We start from a nanobody already docked on its target, the bacterial ribosomal protein uL22, a protein best known as part of the large ribosomal subunit. Every structure and every binding outcome here is a computed prediction, and nothing has been measured at the bench.

The target chain reads: MEAKAVARYIRMAPRKSRVIVDLIRGKYVDEAMETLRFTGRRAAGPVQKVLASAIANAKVKFDAKVDILYIKEAFVDKGPTLRRFMPRAMGRATRINKMTSHITVVVAERQ
The starting nanobody reads: EVQLVESGGGLVQPGGSLRLSCAASDYTSSISTTGWYRQAPGKGREFVAAILRAGLTLYADSVKGRFTISRDNSKNTVYLQMNSLRAEDTAVYYCAASLRRDRDKDYWGQGTQVTVSS

Predicted complex (target, then binder):
């Protein structure tokens, strides 16, 4: 039995998000949360939220024992690139591209 | 062995607040999760909220935004702040704790009654 959560349209480049999900794949969820808490990287916040949602879904779906939940799958898909303007001096603006990510986390009880 | 003692239950009007406490007799170094379950008469036990050793909090959808779980490590006590109480929140509330990596053993308190009635 497993549970999944997906966060879409996270304002973070996929490469930055993948660094974080790679650190936690395969870990028990409590160890993963500790890893995310201490990593200091900006992408850890969104990944923590997705992981928390996956754990909550596991509780609802099959009353999971959180102490034996582990991250079975974790991956990042590229989302749309958002085009933004950055204000500059003298009324000018520069077009900048902001990548987004879709983050998926799947948790299961370890057998 | 861990012994859990709940307190703070009682009778309250709809819209009111209560704060439940769960005091542990043992140190929390091996406890991975402490949480609250509730059971209304004739119904099964239902997950309410939990707090993990790393500080992550989890809530059932029915209580999100109204209930807040917290922990005071200096007192080995976990709290459930219950706001905006409704009649459907009426139940016996149980504190439960799980040890790290222990598949088989959960520790349970005796329960505390919460009644929401006008």
């Amino acid at each position: 039995m497993e549970a999944k959560a997906v966060a879409r349209y996270i304002r973070m480049a996929p490469r930055k998000s993948r660094v974080i999900v790679d650190l936690i794949r395969g870990k028990y969820v409590d160890e993963a949360m500790e890893t995310l808490r201490f990593t200091g990287r900006r992408a850890a916040g969104p990944v923590q939220k997705v992981l928390a949602s996956a754990i909550a879904n596991a509780k609802v779906k099959f009353d999971a024992k959180v102490d034996i939940l582990y991250i079975k799958e974790a991956f990042v898909d590229k989302g749309p690139t958002l085009r933004r303007f950055m204000p500059r001096a003298m009324g000018r603006a520069t077009r900048i591209n902001k990548m987004t990510s879709h983050i998926t986390v799947v948790v299961a009880e370890r057998q | 062995e861990v012994q859990l003692v709940e307190s703070g239950g009682g009778l309250v009007q709809p819209g009111g607040s209560l704060r439940l406490s769960c005091a542990a007799s043992d140190y929390t170094s091996s406890i991975s999760t402490t949480g609250w379950y509730r059971q209304a008469p004739g119904k099964g036990r239902e997950f309410v909220a939990a707090i993990l050793r790393a500080g992550l909090t989890l809530y059932a959808d029915s209580v999100k935004g109204r209930f807040t779980i917290s922990r005071d490590n200096s007192k080995n006590t976990v709290y459930l702040q219950m706001n905006s109480l409704r009649a459907e929140d009426t139940a016996v509330y149980y504190c439960a704790a799980s040890l790290r990596r222990d598949r088989d053993k959960d520790y349970w308190g005796q329960g505390t009654q919460v009644t929401v009635s006008s």

Residues are numbered sequentially along each chain, not by an antibody scheme. The nanobody sits across helical stretches of the target and the loops beside them. Its second CDR lies over a greasy strip: binder Leu52 packs on target Val66, Leu56 on Ala52, and Leu58 on Ile55. Its third CDR brings positive charge to an acidic patch, with Arg100 in a salt bridge to target Asp30 and Arg101 to Asp30 and Glu31. Arg53 pairs with target Glu34, Arg103 packs on Ile68 and Gln111, and Asp106 pairs with Lys65. From the framework, Tyr37 and Phe47 both meet Lys59. This design is our first incumbent, and each trial is judged against the incumbent of its moment.

Trial 1 is serine 98 to glycine, in the third CDR. The serine only grazes target Asp67. Here's my read on the mutation: probably a large gain in affinity, so it becomes the incumbent. Gly98 itself makes only slight contact, with Lys65 and Asp67. The visible change is at binder Thr33, which now packs on Val66 and Asp67 and makes a backbone hydrogen bond to Asp67. Perhaps the smaller residue gives the neighborhood room to settle.

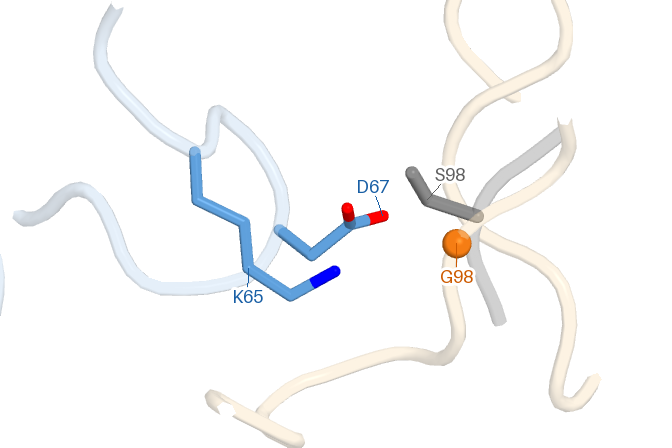
Serine 98 to glycine in close-up, old side chain gray, new one orange, and target residues Lys65 and Asp67 blue. Only one of the repeated predictions is pictured each time, with dashes for its possible hydrogen bonds; a bond that most other predictions lack is treated as absent in the text.

Trial 2 pairs arginine 53 to serine with leucine 99 to glutamate. Arg53 holds a salt bridge with target Glu34, while Leu99 just brushes Asp67. Placed in the incumbent, the pair is predicted to leave binding about where it was, and the incumbent stays. Ser53 keeps only light contact with Asp30 and Glu34, and Glu99 still just brushes Asp67. The contacts do not show what makes up for the lost salt bridge.

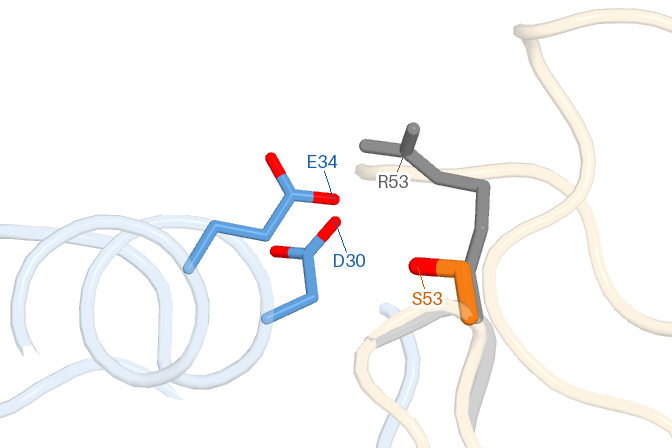
Arginine 53 to serine in close-up, with target residues Asp30 and Glu34.

Trial 3 is leucine 52 to phenylalanine. In the second CDR, Leu52 packs on target Val66. Against the target, the phenylalanine form is predicted to perform far worse than the incumbent, so it is dropped. The modelling settles on no reliable placement for this variant, which leaves no contacts from which to argue a cause.

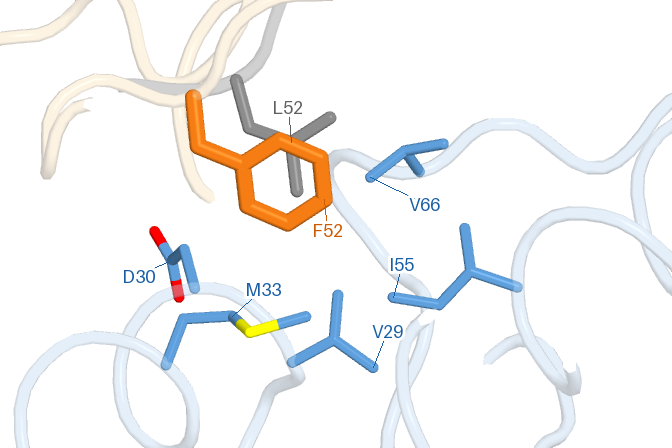
Leucine 52 to phenylalanine in close-up, with target residues Val29, Asp30, Met33, Ile55 and Val66.

Let's talk about trial 4, leucine 99 to asparagine. The leucine has only a glancing contact with target Asp67. The mutation is predicted to hurt binding, and the incumbent stands. Asn99 lightly touches Lys65 and Asp67. Leu52 gains packing on Asp30 and Arg100 on Tyr28, but two hydrogen bonds made by the binder's backbone disappear: Arg101 to Asp67's backbone, and Asp102 to Lys65. Those losses may outweigh the gains.

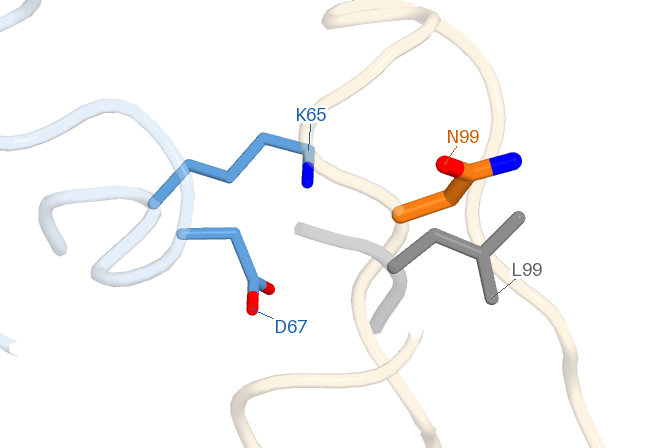
Leucine 99 to asparagine in close-up, with target residues Lys65 and Asp67.

Trial 5 is leucine 58 to phenylalanine. The leucine packs on target Ile55 and Ala56. The binder with Phe58 is predicted to underperform the incumbent, and it is set aside. Phe58 packs on the same two residues, yet Thr33 loses its packing on Val66 and Asp67, and Leu56 loses Ile55. A likely reading is that the bulkier ring keeps its own contacts at its neighbors' expense.

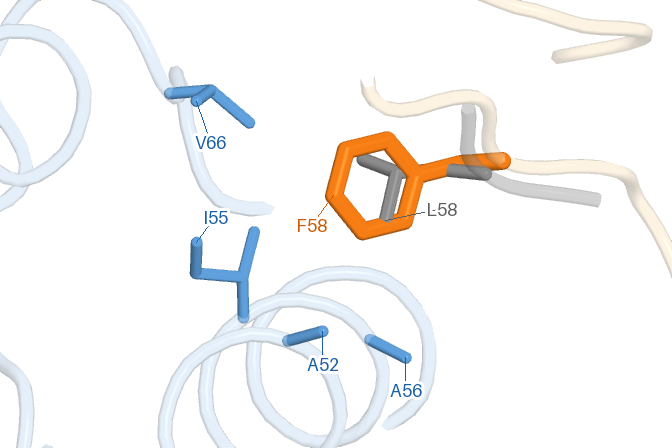
Leucine 58 to phenylalanine in close-up, with target residues Ala52, Ile55, Ala56 and Val66.

Trial 6 joins arginine 53 to tyrosine with arginine 103 to valine. Arg53 has its salt bridge with target Glu34. Arg103 packs on Ile68, pairs with Glu109 and hydrogen-bonds to the backbone of Arg110. Here's my read on the pair: probably a large loss in affinity, so neither is kept. No dependable placement emerges. Both mutations remove a positive charge that faces an acidic residue, which may matter, but the trial cannot say which one does the harm.

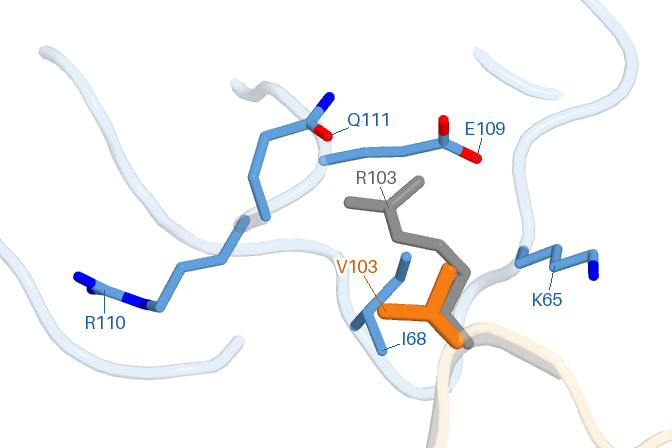
Arginine 103 to valine in close-up, with target residues Lys65, Ile68, Glu109, Arg110 and Gln111.

Trial 7 is leucine 52 to alanine, at the residue that packs on target Val66. Placed in the incumbent, it is predicted to leave binding about where it was, and the incumbent remains. Ala52 has no lasting contact. Thr33 loses its packing on Val66 and Asp67, and Arg53 its salt bridge with Glu34. In return, Ser32 packs on Asp67, while Arg101 pairs with Asp30 and packs on Glu31. The gains may simply offset the losses.

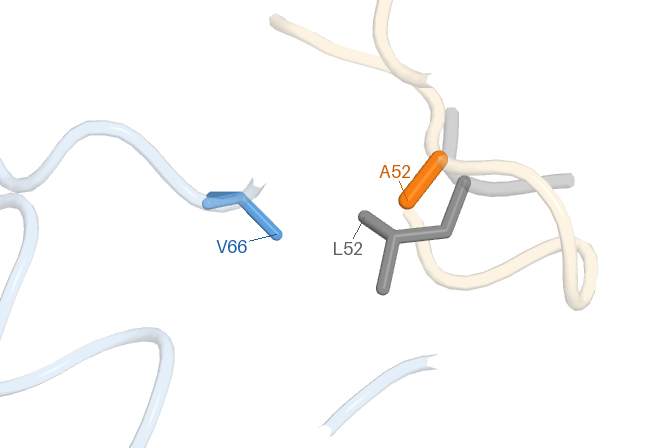
Leucine 52 to alanine in close-up, with target residue Val66.

Trial 8 is leucine 58 to tyrosine, where the leucine packs on target Ile55 and Ala56. Against the target, the tyrosine form is predicted to perform far worse than the incumbent, and it is discarded. The variant has no trustworthy placement. One plausible reason is that a large side chain with a polar hydroxyl is a poor match for this small, greasy site.

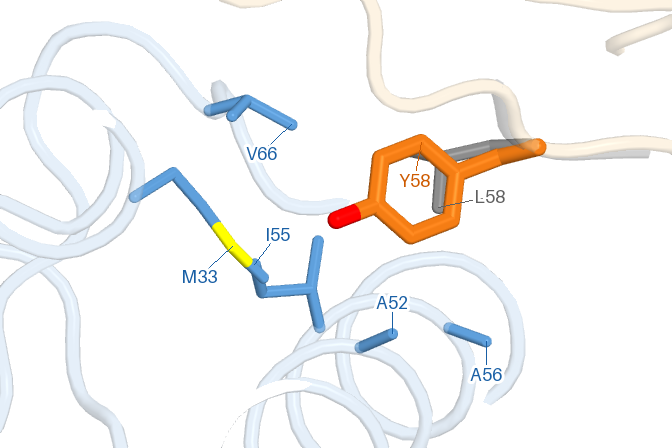
Leucine 58 to tyrosine in close-up, with target residues Met33, Ala52, Ile55, Ala56 and Val66.

Let's talk about trial 9, aspartate 106 to arginine. The aspartate pairs with target Lys65 but also lies close to Asp67, which carries the same negative charge. The mutation is predicted to help binding, and the arginine form becomes the incumbent. Arg106 forms a salt bridge with Asp67. Around it, Leu52 packs on Asp30, Arg100 pairs with Glu34 and Arg103 packs on Tyr28, while Arg101 gives up several contacts. Swapping a repulsion for an attraction is the likely reason.

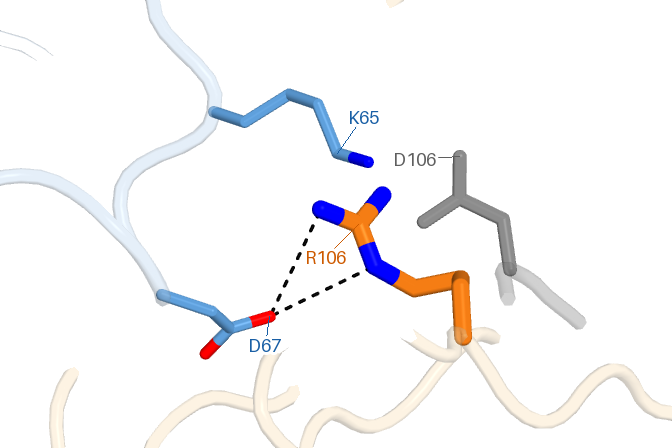
Aspartate 106 to arginine in close-up, with target residues Lys65 and Asp67.

Trial 10 is leucine 56 to phenylalanine. The leucine packs on target Met33, Ala52 and Ile55. The binder with Phe56 is predicted to match the incumbent, which therefore stays. The ring packs on the same three residues. Both side chains are hydrophobic, and this patch seems to accept either.

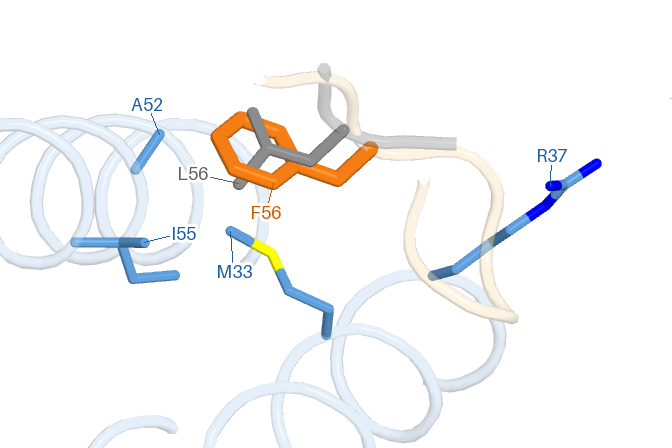
Leucine 56 to phenylalanine in close-up, with target residues Met33, Arg37, Ala52 and Ile55.

Trial 11 is alanine 54 to leucine. The alanine packs on target Met33 and Glu34. Here's my read on it: probably a large loss in affinity, and the incumbent is unchanged. Leu54 packs on Glu34 and Arg37, with a backbone hydrogen bond to Arg37, but the packing on Met33 is gone, as is Thr33's on Val66 and Asp67. The spot probably has little room for a larger side chain.

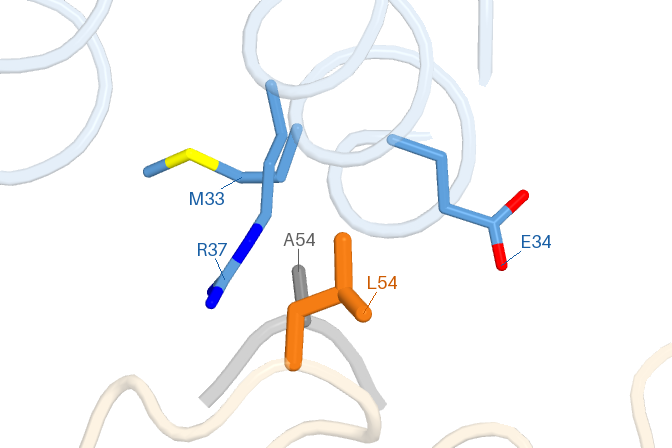
Alanine 54 to leucine in close-up, with target residues Met33, Glu34 and Arg37.

Trial 12 makes two mutations together, leucine 52 to phenylalanine and leucine 56 to phenylalanine. Leu52 packs on target Asp30 and Val66, and Leu56 on Met33, Ala52 and Ile55. Placed in the incumbent, the pair is predicted to shift binding favorably, and both are carried forward. Phe52 now reaches Val29, Asp30, Met33, Ile55 and Val66, while Phe56 keeps its three partners. The broader hydrophobic contact probably helps. Phe56 alone made no real difference, and Phe52 alone failed in an earlier incumbent that still had Asp106, so the credit belongs to the combination in this setting.

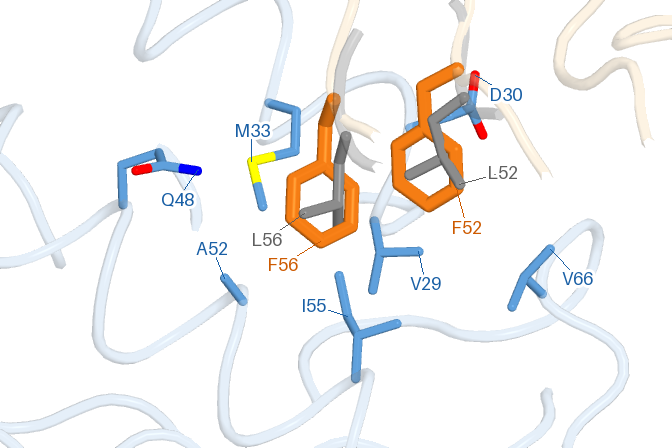
Leucine 52 and leucine 56 to phenylalanine in close-up, with target residues Val29, Asp30, Met33, Gln48, Ala52, Ile55 and Val66.

Trial 13 is arginine 103 to alanine. The arginine now packs on target Tyr28 and Asp67, forms salt bridges with Asp30 and Glu31, and hydrogen-bonds to Asp67's backbone. Against the target, the alanine form is predicted to perform far worse than the incumbent, so the arginine stays. The variant finds no reliable placement. Alanine has no charge to offer these acidic residues, which likely explains much of the loss.

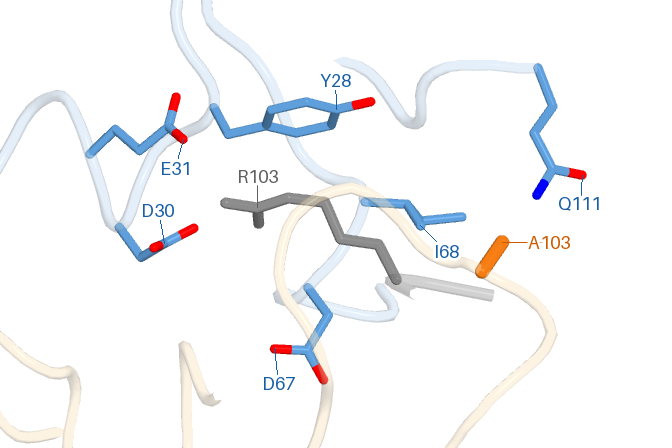
Arginine 103 to alanine in close-up, the variant laid onto the earlier design's pose, with target residues Tyr28, Asp30, Glu31, Asp67, Ile68 and Gln111.

Let's talk about trial 14, aspartate 102 to asparagine. The aspartate has no lasting contact with the target. The mutation is predicted to make no real difference, and the incumbent holds. Asn102 has no lasting contact either, which fits the flat result.

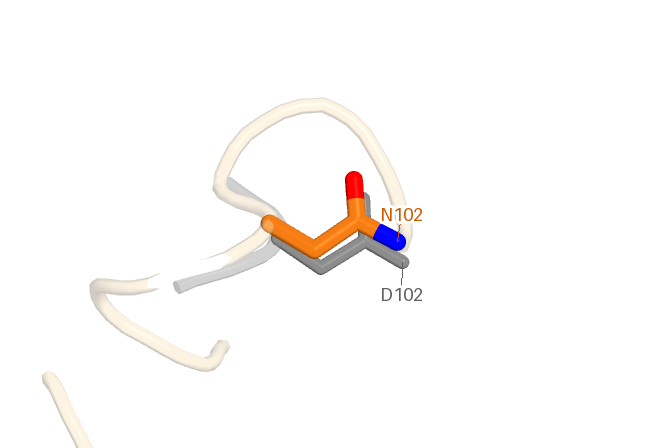
Aspartate 102 to asparagine in close-up, with no target residue near enough to be drawn.

Trial 15 is phenylalanine 56 to glutamine, at the ring that packs on target Met33, Ala52 and Ile55. The binder with Gln56 is predicted to fall far short of the incumbent, and Phe56 is retained. Gln56 hydrogen-bonds to Met33's backbone and packs on Met33 and Gln48, but contact with Ala52 and Ile55 is lost. So is Thr33's packing on Asp67 and Ala54's on Met33. A polar side chain is probably a poor trade on a greasy surface.

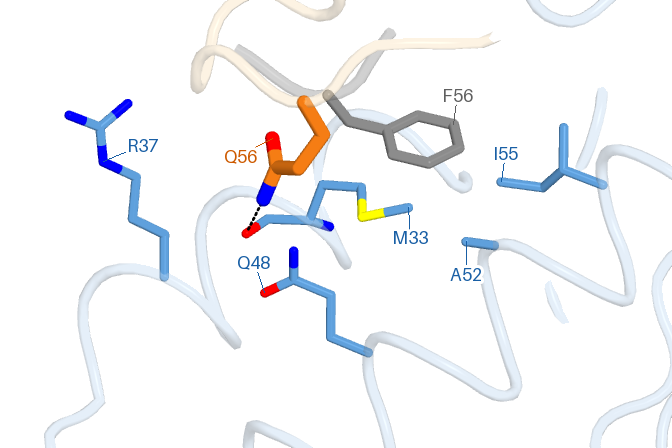
Phenylalanine 56 to glutamine in close-up, with target residues Met33, Arg37, Gln48, Ala52 and Ile55.

Trial 16 is aspartate 104 to serine. The aspartate makes slight contact with target Ile68. Here's my read on it: probably no real difference, so the incumbent stays. Ser104 has no lasting contact, and there was little to lose.

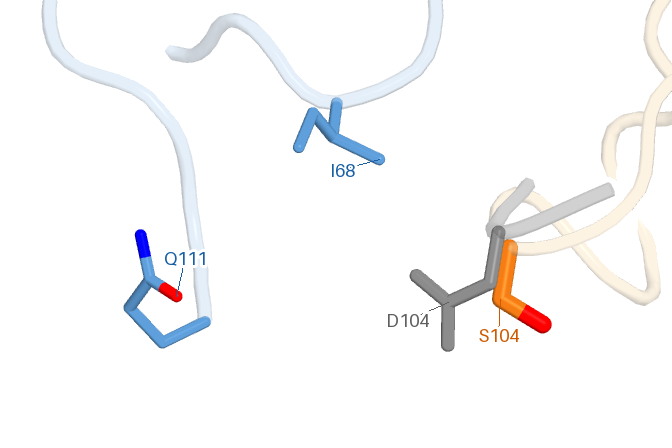
Aspartate 104 to serine in close-up, with target residues Ile68 and Gln111.

Trial 17 combines serine 29 to aspartate with glycine 98 to serine. Ser29 has no lasting contact, and Gly98 barely meets target Asp67. Placed in the incumbent, the pair is predicted to leave binding about where it was, and neither is adopted. Asp29 stays out of contact. Ser98 hydrogen-bonds to and packs on Asp67, and Arg100 packs on Glu31. The contacts do not explain why these additions bring no gain, and the pairing hides each mutation's own effect.

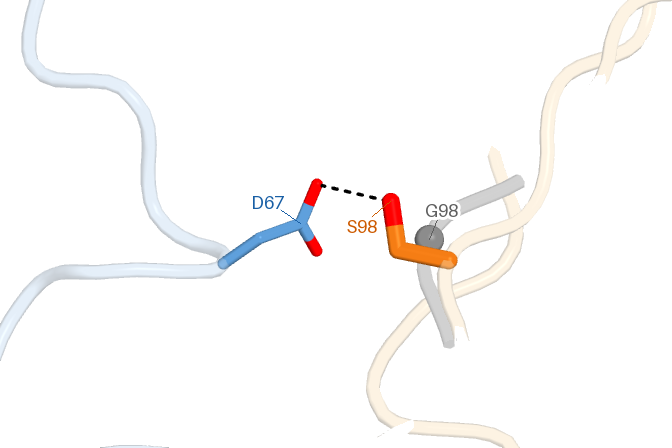
Glycine 98 to serine in close-up, with target residue Asp67.

Trial 18 is arginine 106 to lysine. In this incumbent, the arginine touches target Asp67 only lightly. Against the target, the lysine form is predicted to perform on a par with the incumbent, which keeps its arginine. Lys106 forms a salt bridge with Asp67. Both residues are positively charged, so either probably suits this acidic neighbor.

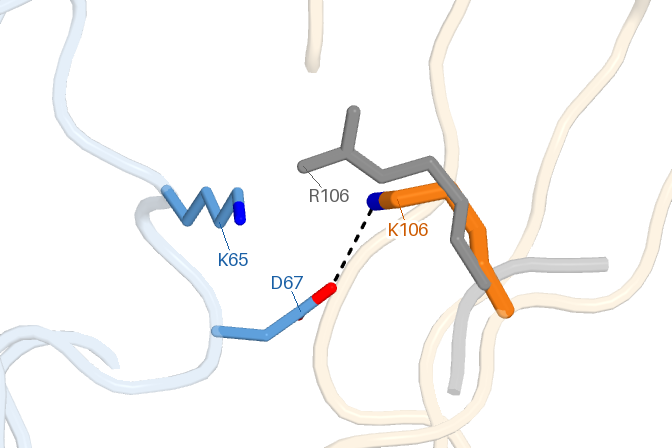
Arginine 106 to lysine in close-up, with target residues Lys65 and Asp67.

The best design overall is therefore the one from trial 12, carrying Gly98, Arg106, Phe52 and Phe56, and it is predicted to bind far better than the start. Its sequence reads: EVQLVESGGGLVQPGGSLRLSCAASDYTSSISTTGWYRQAPGKGREFVAAIFRAGFTLYADSVKGRFTISRDNSKNTVYLQMNSLRAEDTAVYYCAAGLRRDRDKRYWGQGTQVTVSS

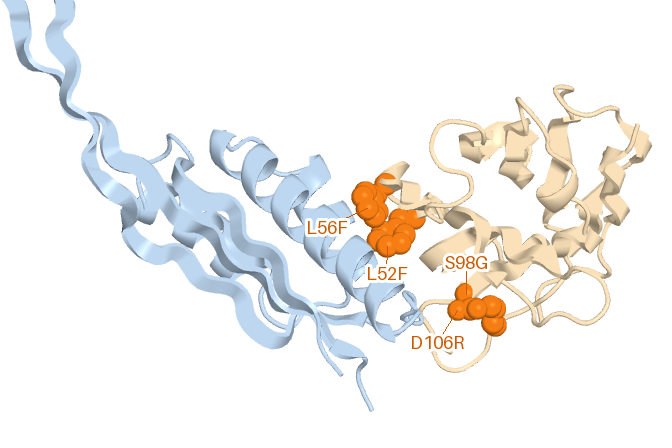
The whole final complex, target pale blue and binder pale orange, with the side chains that differ from the start as orange spheres.

What does this target want from a binder? The predictions favor two kinds of chemistry side by side. Over Val29, Met33, Ala52, Ile55, Ala56 and Val66, they favor hydrophobic side chains in the second CDR. Position 56 accepts leucine or phenylalanine but not glutamine. Position 58 favors leucine over the larger aromatics. Position 54 favors a small alanine over leucine. Position 52 depends on its surroundings: alanine matched leucine, and phenylalanine paid off only alongside Phe56, in a design that already had Arg106.

Facing Asp30, Glu31, Glu34 and Asp67, the predictions favor positive charge in the third CDR. Arg103 is the clearest case, since alanine there is costly. At position 106, arginine improves on aspartate and lysine does as well. Arg100 also pairs with the acidic patch, though no trial tests it. Arg53 makes a salt bridge but may be dispensable, because serine there, tested together with Glu99, cost nothing.

Glycine at 98 helped greatly at first, yet serine, tested later beside Asp29, did no harm, so that preference may depend on context. Asparagine at 99 is best avoided, while positions 102 and 104 tolerate the changes tried. In short, the predictions advise against polar groups on the greasy strip, bulk at 54 and 58, and loss of the positive charge at 103.